Mutating a minibinder against a phosphodiesterase GAF domain

The target is the GAF domain of bovine cGMP-dependent 3',5'-cyclic phosphodiesterase.

Target sequence: DASSLQLKVLQYLQQETQASRCCLLLVSEDNLQLSCKVIGDKVLEEEISFPLTTGRLGQVVEDKKSIQLKDLTSEDMQQLQSMLGCEVQAMLCVPVISRATDQVVALACAFNKLGGDLFTDQDEHVIQHCFHYTSTVL

Starting binder: PSLSEIKAGIVEDMLGIIAARLERYRASRSRGERRRLRDQIRTLAEGGIETFPESEDAVRRFRAALAQLN

In silico complex, binder last:
Amino acid sequence: DASSLQLKVLQYLQQETQASRCCLLLVSEDNLQLSCKVIGDKVLEEEISFPLTTGRLGQVVEDKKSIQLKDLTSEDMQQLQSMLGCEVQAMLCVPVISRATDQVVALACAFNKLGGDLFTDQDEHVIQHCFHYTSTVL
Amino acid sequence: PSLSEIKAGIVEDMLGIIAARLERYRASRSRGERRRLRDQIRTLAEGGIETFPESEDAVRRFRAALAQLN
């Protein structure tokens, strides 16, 4: 079950990165929207969708480079905090790239590292590694 | 759940997805569908070996899945 796998991978990432929550933001086929069905340990009853704005999240889809909290615009921040229902104090957002198309198909995000620390390069590597094998089932 | 339990659950879910796709692969007469399924199975199995190299049982099971692809 792909949903079960996604939940367990996010749980794994939460433990390995010490994030309080992780989620997967799926990029629509037209690259205009992000949607989320899985946050932390829950599959949402209804997808939350919001537009890829001209903000920094949209730029990750184009340039394929991970970003952290300091890189977000106020608009990006408001959208993410609304989705999560809590304040974002730290974030790492890593593009998930399809091996078949070389296009970004999702953004894997970690939020609010325990202890108040910033996410590290090792946290980025852990996320990239986990999604190397699961992108085919997205 | 402990980290070990989470990892075991991930391995079982991956193997379950692989098994379902192998069943469809063996039943399919479409060359395009068979190629797509083979690529997906290979990606999952190789990813499993790369991610959980310390689990001899998981590696053996992922390799067994790869051996079923021609």

All structures and binding changes here are computed predictions for each variant, not measurements.

Q: Is the predicted effect of p.Ile10Tyr + p.Thr43Arg + p.Leu44Phe on the binder's affinity positive, negative, or null?

A: Strongly negative, so the starting design remains the incumbent, the best so far. Its helix 1 sets Ile10 against target Lys8, Val9 and Tyr12, while in helix 2 Thr43 meets target Arg99 and Thr136, and Leu44 meets target Val137. The variant has no reliable placement, perhaps because its larger side chains crowd the interface.

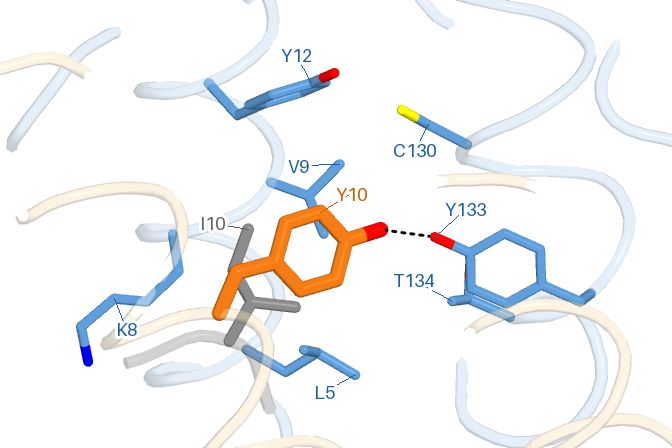
p.Ile10Tyr, old side chain gray and new orange, with target residues including Lys8, Val9 and Tyr12 in blue. These views use one predicted model apiece and draw its polar contacts as dashes; a bond that most other predictions lack is treated as absent in the text.

Q: Which prediction fits p.Gln40Glu + p.Glu46Ile: better, worse, or tie?

A: Tie, so neither is kept. In helix 2, Glu40 rests against target Thr136, which glutamine only grazes, while position 46 makes no lasting contact either way.

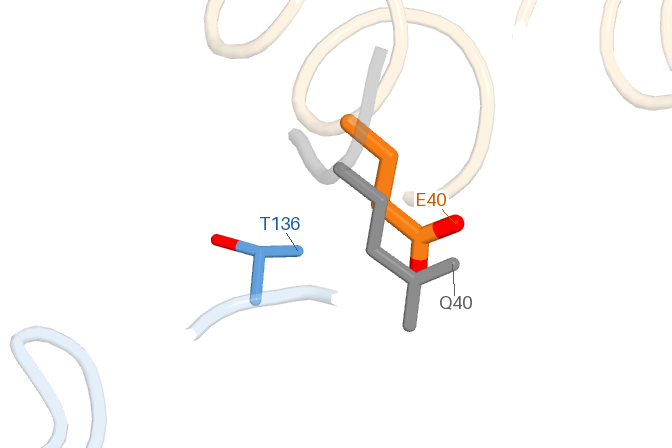
p.Gln40Glu with target Thr136.

Q: Is p.Asp13Val expected to reduce affinity?

A: Yes, sharply. Binder Asp13, in helix 1, forms a salt bridge with target Lys8 and hydrogen bonds to target Ser4 and the Leu5 backbone. Valine's side chain can do none of this, which probably explains why no dependable complex emerges.

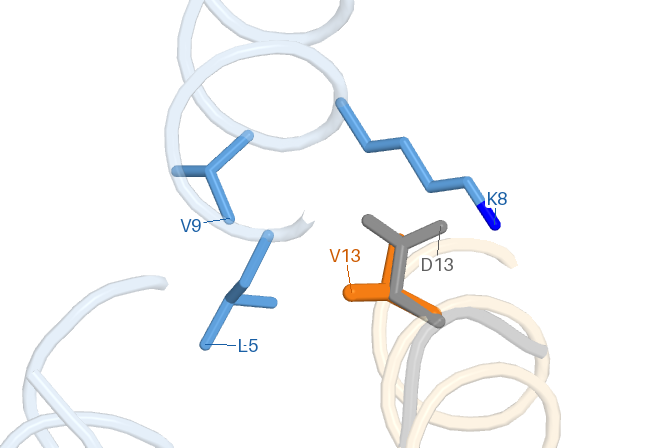
p.Asp13Val with target Leu5, Lys8 and Val9, the old binder overlaid on the new pose.

Q: Does p.Lys7Phe leave predicted binding unchanged?

A: No, it falls steeply. Lys7 in helix 1 lies against target Tyr12, and with phenylalanine the binder's position becomes uncertain. A rigid ring may not fit where a flexible chain does.

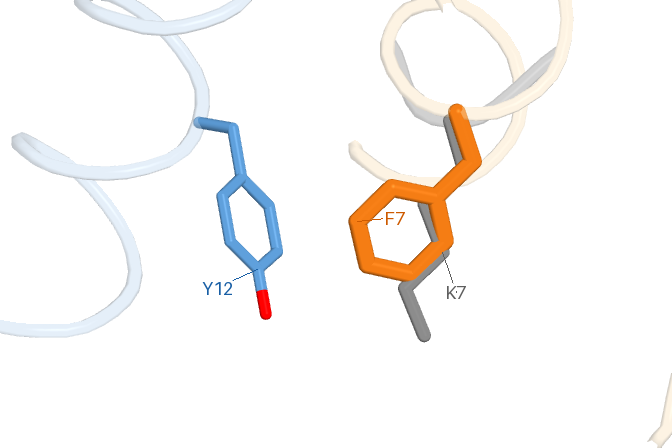
p.Lys7Phe with target Tyr12.

Q: Is p.Ser2His + p.Gly9Glu + p.Thr51Leu modelled as a stronger binder than the incumbent, or a weaker one?

A: A weaker one. In helix 2, Leu51 trades threonine's hydrogen bond to target His129 for contact with target Tyr133. Binder position 2 still skims target Gln15, Glu9 reaches target Lys8, and binder Asp13 loses its bond to the target Leu5 backbone. Either lost bond could matter.

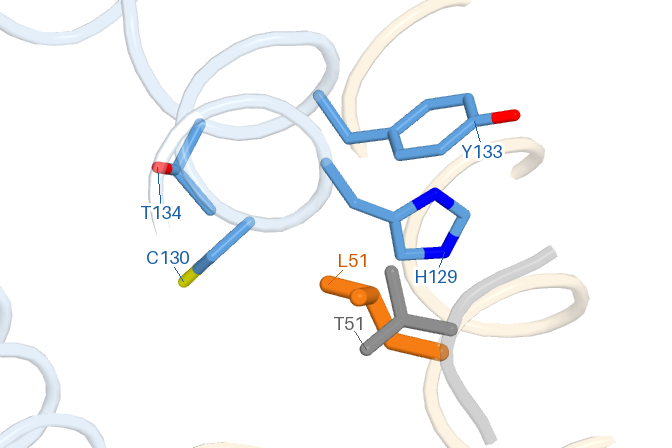
p.Thr51Leu with target His129, Cys130, Tyr133 and Thr134.

Q: How does p.Ser2Gln + p.Ile17Asn + p.Thr43Ile rate for predicted affinity: positive, negative, or null?

A: Negative, most likely. Binder position 17, in helix 1, loses target Leu5, and position 43 loses target Thr136. Binder Asp13 also gives up its hydrogen bonds to target Ser4 and Leu5, which may outweigh new packing by binder Met14 and Gln40.

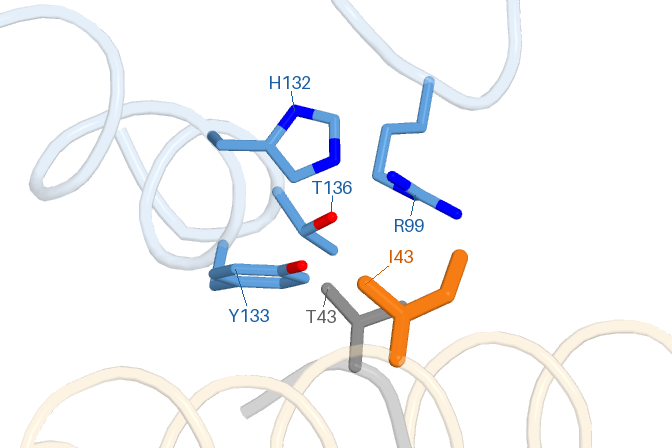
p.Thr43Ile with target Arg99, His132, Tyr133 and Thr136.

Q: Is the computed effect of p.Ile6Asn + p.Ile10Gln + p.Leu44Trp positive, negative, or null?

A: Strongly negative, with no trustworthy docking. The two isoleucines cover the target helix from Lys8 to Gln15, and polar amides probably replace that greasy surface poorly. Tryptophan's bulk near target Val137 could also contribute.

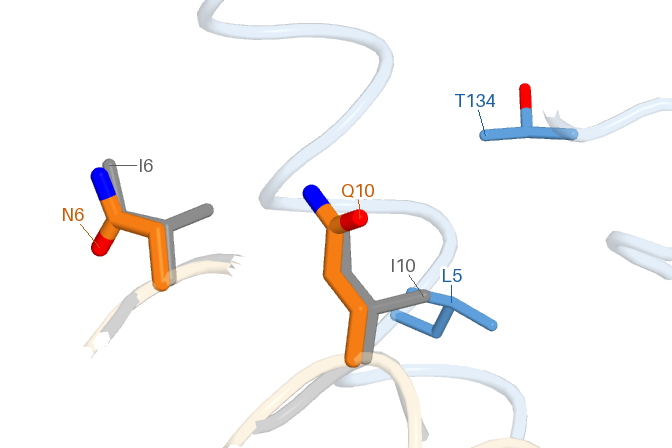
p.Ile10Gln + p.Ile6Asn with target Leu5 and Thr134, the old binder overlaid on the new pose.

Q: Is p.Asp13Thr + p.Ile17Pro + p.Arg21Phe predicted to be better, worse, or tied?

A: Far worse, and the binding mode is unresolved. Threonine removes the charge that pairs with target Lys8, and proline may distort helix 1 where Ile17 meets target Leu5 and Val137. Binder Arg21 has only faint contacts to lose.

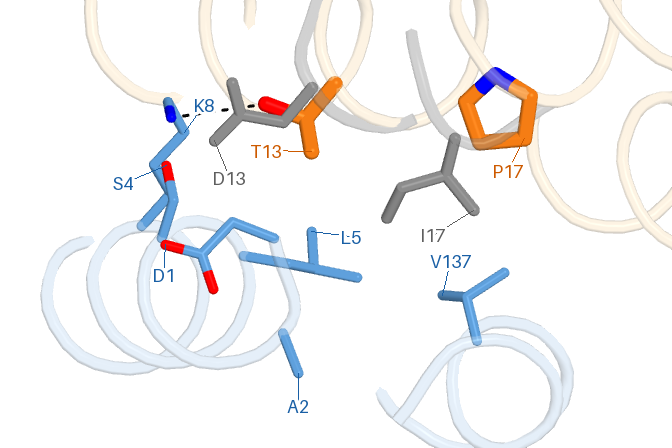
p.Asp13Thr + p.Ile17Pro with target Ser4, Leu5, Lys8 and Val137.

Q: Does p.Gln40Glu + p.Glu46Ile + p.Thr51Ile reduce modelled affinity?

A: No, it raises it, and this variant becomes the incumbent. The first two mutations tie as a pair, which points to Ile51, at least in their company. It gives up threonine's hydrogen bond to target His129 and only brushes that residue and target Cys130, while binder Ile46 grazes target Tyr133 and binder Ile10 gains target Leu5. Isoleucine, branched like threonine, may seat the helices better, though these light contacts do not settle the matter.

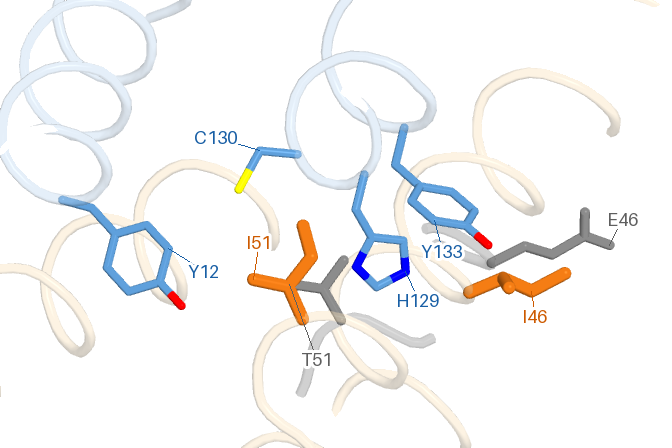
p.Thr51Ile + p.Glu46Ile with target Tyr12, His129, Cys130 and Tyr133.

Q: Does p.Tyr25Arg + p.Arg31Pro leave computed binding unchanged?

A: Yes, roughly, and the incumbent stays. Neither position, in helices 1 and 2 respectively, engages the target. Elsewhere, binder Glu50 gains a backbone hydrogen bond to target His129, and binder Ile17 loses target Val137.

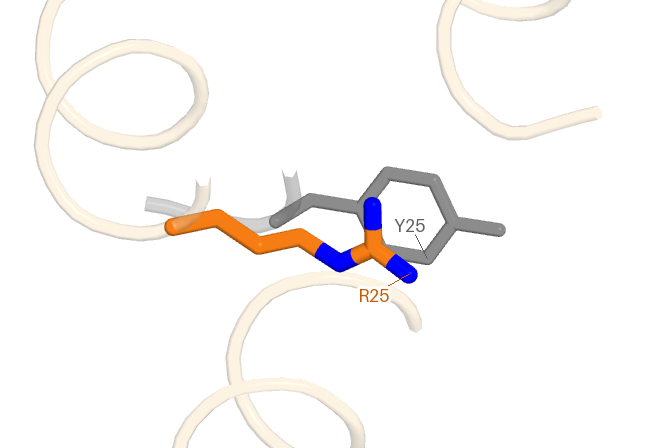
p.Tyr25Arg, with no target residue near enough to draw.

Q: Is p.Ile17Val + p.Glu40Gln predicted to bind more strongly than the incumbent, or more weakly?

A: Slightly more weakly. Val17 touches target Asp1 instead of Leu5 and Val137, while binder position 40 stays at the edge of target Thr136. Lost hydrophobic reach is a plausible cause.

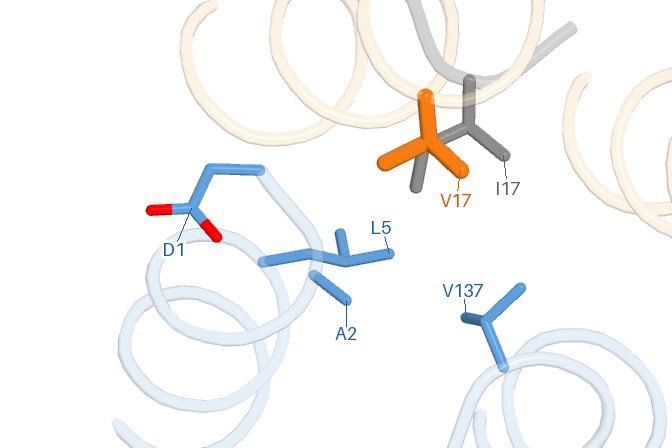
p.Ile17Val with target Asp1, Ala2, Leu5 and Val137.

Q: Does p.Tyr25Arg alone rate as positive, negative, or null for expected affinity?

A: Null, most likely, and it is not kept. Neither side chain holds the target, and the contacts lost by binder Ile10 and Ile17 appear to cost little.

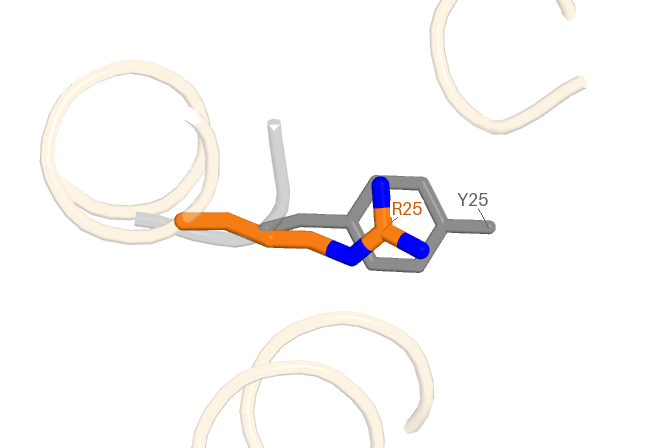
p.Tyr25Arg, with no target residue in range.

Q: Is the modelled effect of p.Gly47Trp positive, negative, or null?

A: Null, so glycine stays. Where glycine in helix 2 only skims target Tyr133, tryptophan contacts target Leu5, Cys130, Tyr133 and Thr134 and hydrogen bonds to the Cys130 backbone. However, binder Leu3, Ile10 and Ile17 each lose a contact, so gains on one helix may be paid for on the other.

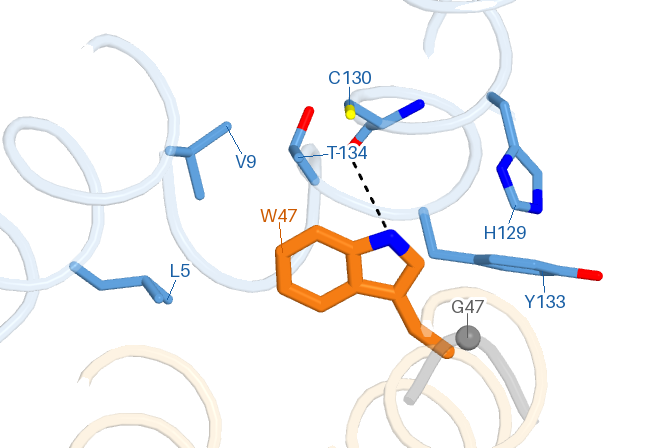
p.Gly47Trp with target Leu5, Cys130, Tyr133 and Thr134.

Q: Which prediction fits p.Phe62Leu: better, worse, or tie?

A: Better, and it joins the incumbent. Position 62 lies in helix 3, off the interface with either residue, so contacts do not explain the gain. Leucine may alter the binder's internal packing.

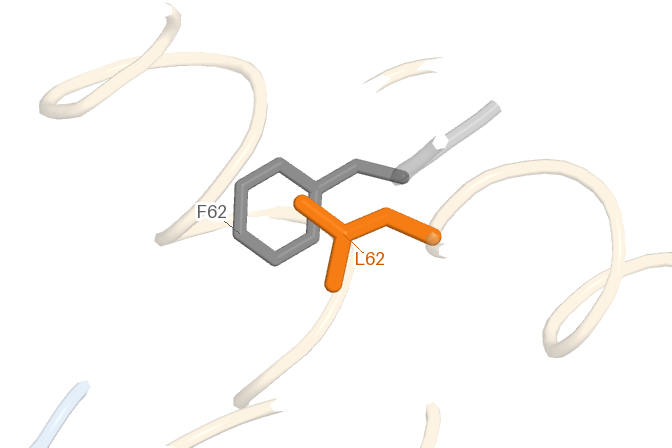
p.Phe62Leu, with no target residue near enough to draw.

Q: Does p.Tyr25Arg + p.Pro53Ala reduce predicted affinity?

A: No, it raises it, and both are carried forward. Neither site contacts the target steadily. Arg25 alone ties with an earlier incumbent, which hints at a role for removing the loop proline, but no variant isolates Ala53.

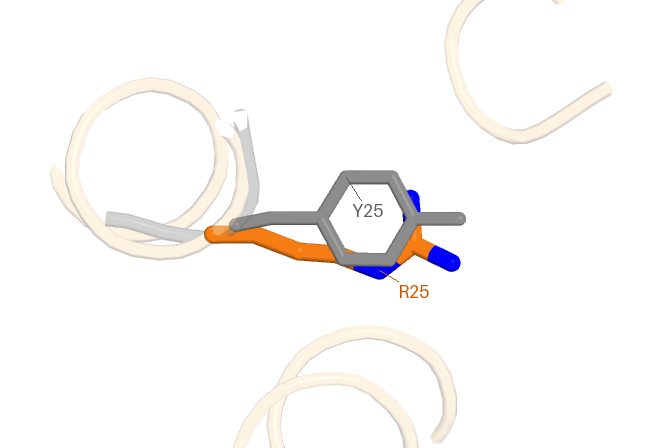
p.Tyr25Arg, with no target residue in range.

Q: Does p.Leu3Thr + p.Ile17Phe + p.Phe52Tyr leave modelled binding unchanged?

A: Yes, essentially, so none is kept. Thr3 in helix 1 hydrogen bonds to target Gln15, Phe17 adds target Ala2 to isoleucine's contacts, and Tyr52 in helix 2 keeps target Tyr12. Packing lost by binder Ile6, Ile10 and Asp13 may offset the gains.

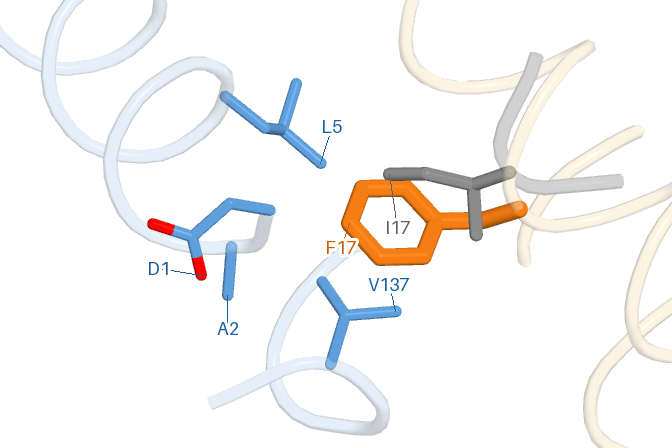
p.Ile17Phe with target Asp1, Ala2, Leu5 and Val137.

Q: Is p.Asp13His expected to give a stronger binder than the incumbent, or a weaker one?

A: A much weaker one, with no convincing bound arrangement. Like valine and threonine, histidine lacks the negative charge for target Lys8, and its ring probably cannot reproduce aspartate's bonds to target Ser4 and Leu5.

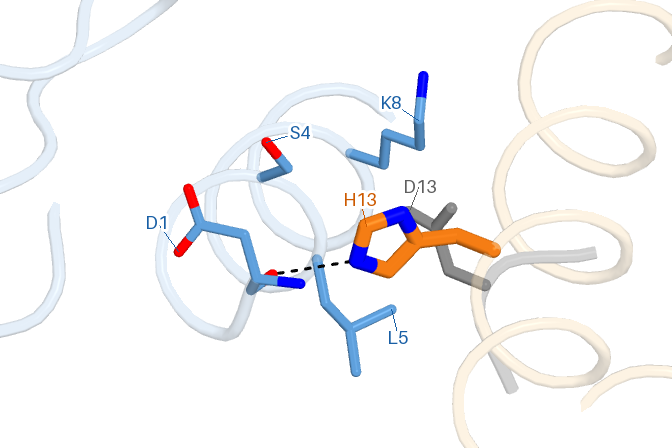
p.Asp13His with target Asp1, Ser4, Leu5 and Lys8.

Q: How does p.Ile46Phe rate for computed affinity: positive, negative, or null?

A: Negative, most likely, and by a wide margin. In the incumbent, Ile46 now rests against target Tyr133. Phenylalanine loses that contact, and binder Ile51 loses target Tyr12 and His129, suggesting that the ring unsettles the fit of helix 2.

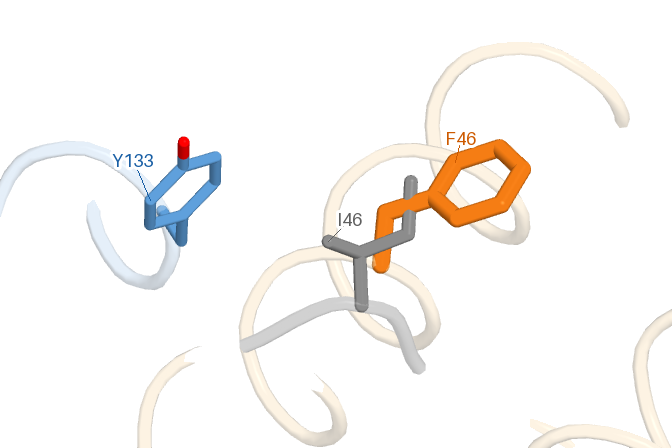
p.Ile46Phe with target Tyr133.

Q: Is the predicted effect of p.Glu50Met positive, negative, or null?

A: Strongly negative. Glu50 in helix 2 hydrogen bonds to target Tyr133, whereas methionine merely lies against target His129 and Tyr133. Binder Asp13 also loses its bond to the target Leu5 backbone. Added packing apparently cannot replace these polar links.

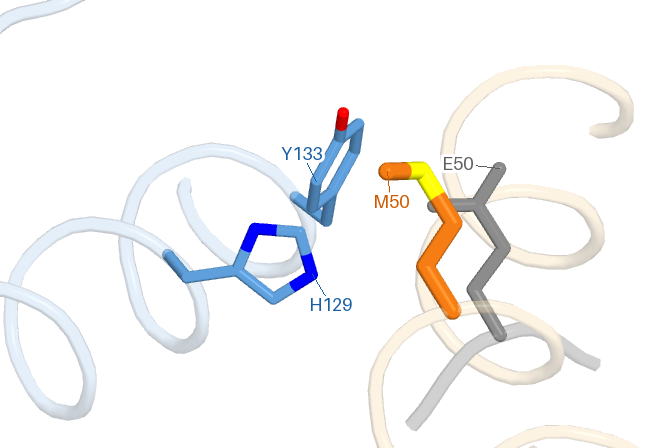
p.Glu50Met with target His129 and Tyr133.

The best design overall carries p.Tyr25Arg + p.Gln40Glu + p.Glu46Ile + p.Thr51Ile + p.Pro53Ala + p.Phe62Leu. It is predicted to bind far better than the start, through a confidently modelled interface.

Final binder: PSLSEIKAGIVEDMLGIIAARLERRRASRSRGERRRLRDEIRTLAIGGIEIFAESEDAVRRLRAALAQLN

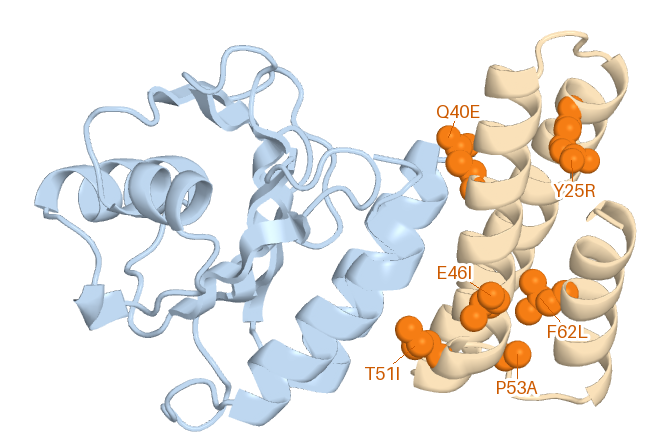
The final complex, target pale blue and binder pale orange, with side chains that differ from the start as orange spheres.

On binder helix 1, the predictions favor aspartate at 13, bonded to target Ser4, Leu5 and Lys8. Around it, hydrophobic Leu3, Ile6, Ile10, Met14 and Ile17 cover the target helix from Leu5 to Gln15, with flexible Lys7 beside target Tyr12. On helix 2, they favor isoleucines at 46 and 51 against target Tyr133, with glutamate at 50 hydrogen bonding to it. Binder Thr43, Leu44 and Phe52 complete the surface, and changes away from it, such as Leu62, can also help.

The predictions disfavor replacing binder Asp13, putting phenylalanine at 7 or 46, and putting methionine at 50. Less certainly, since the mutations come in groups, they disfavor polar residues at 6, 10 and 17. Extra contacts from a bulky side chain are no guarantee of better predicted binding.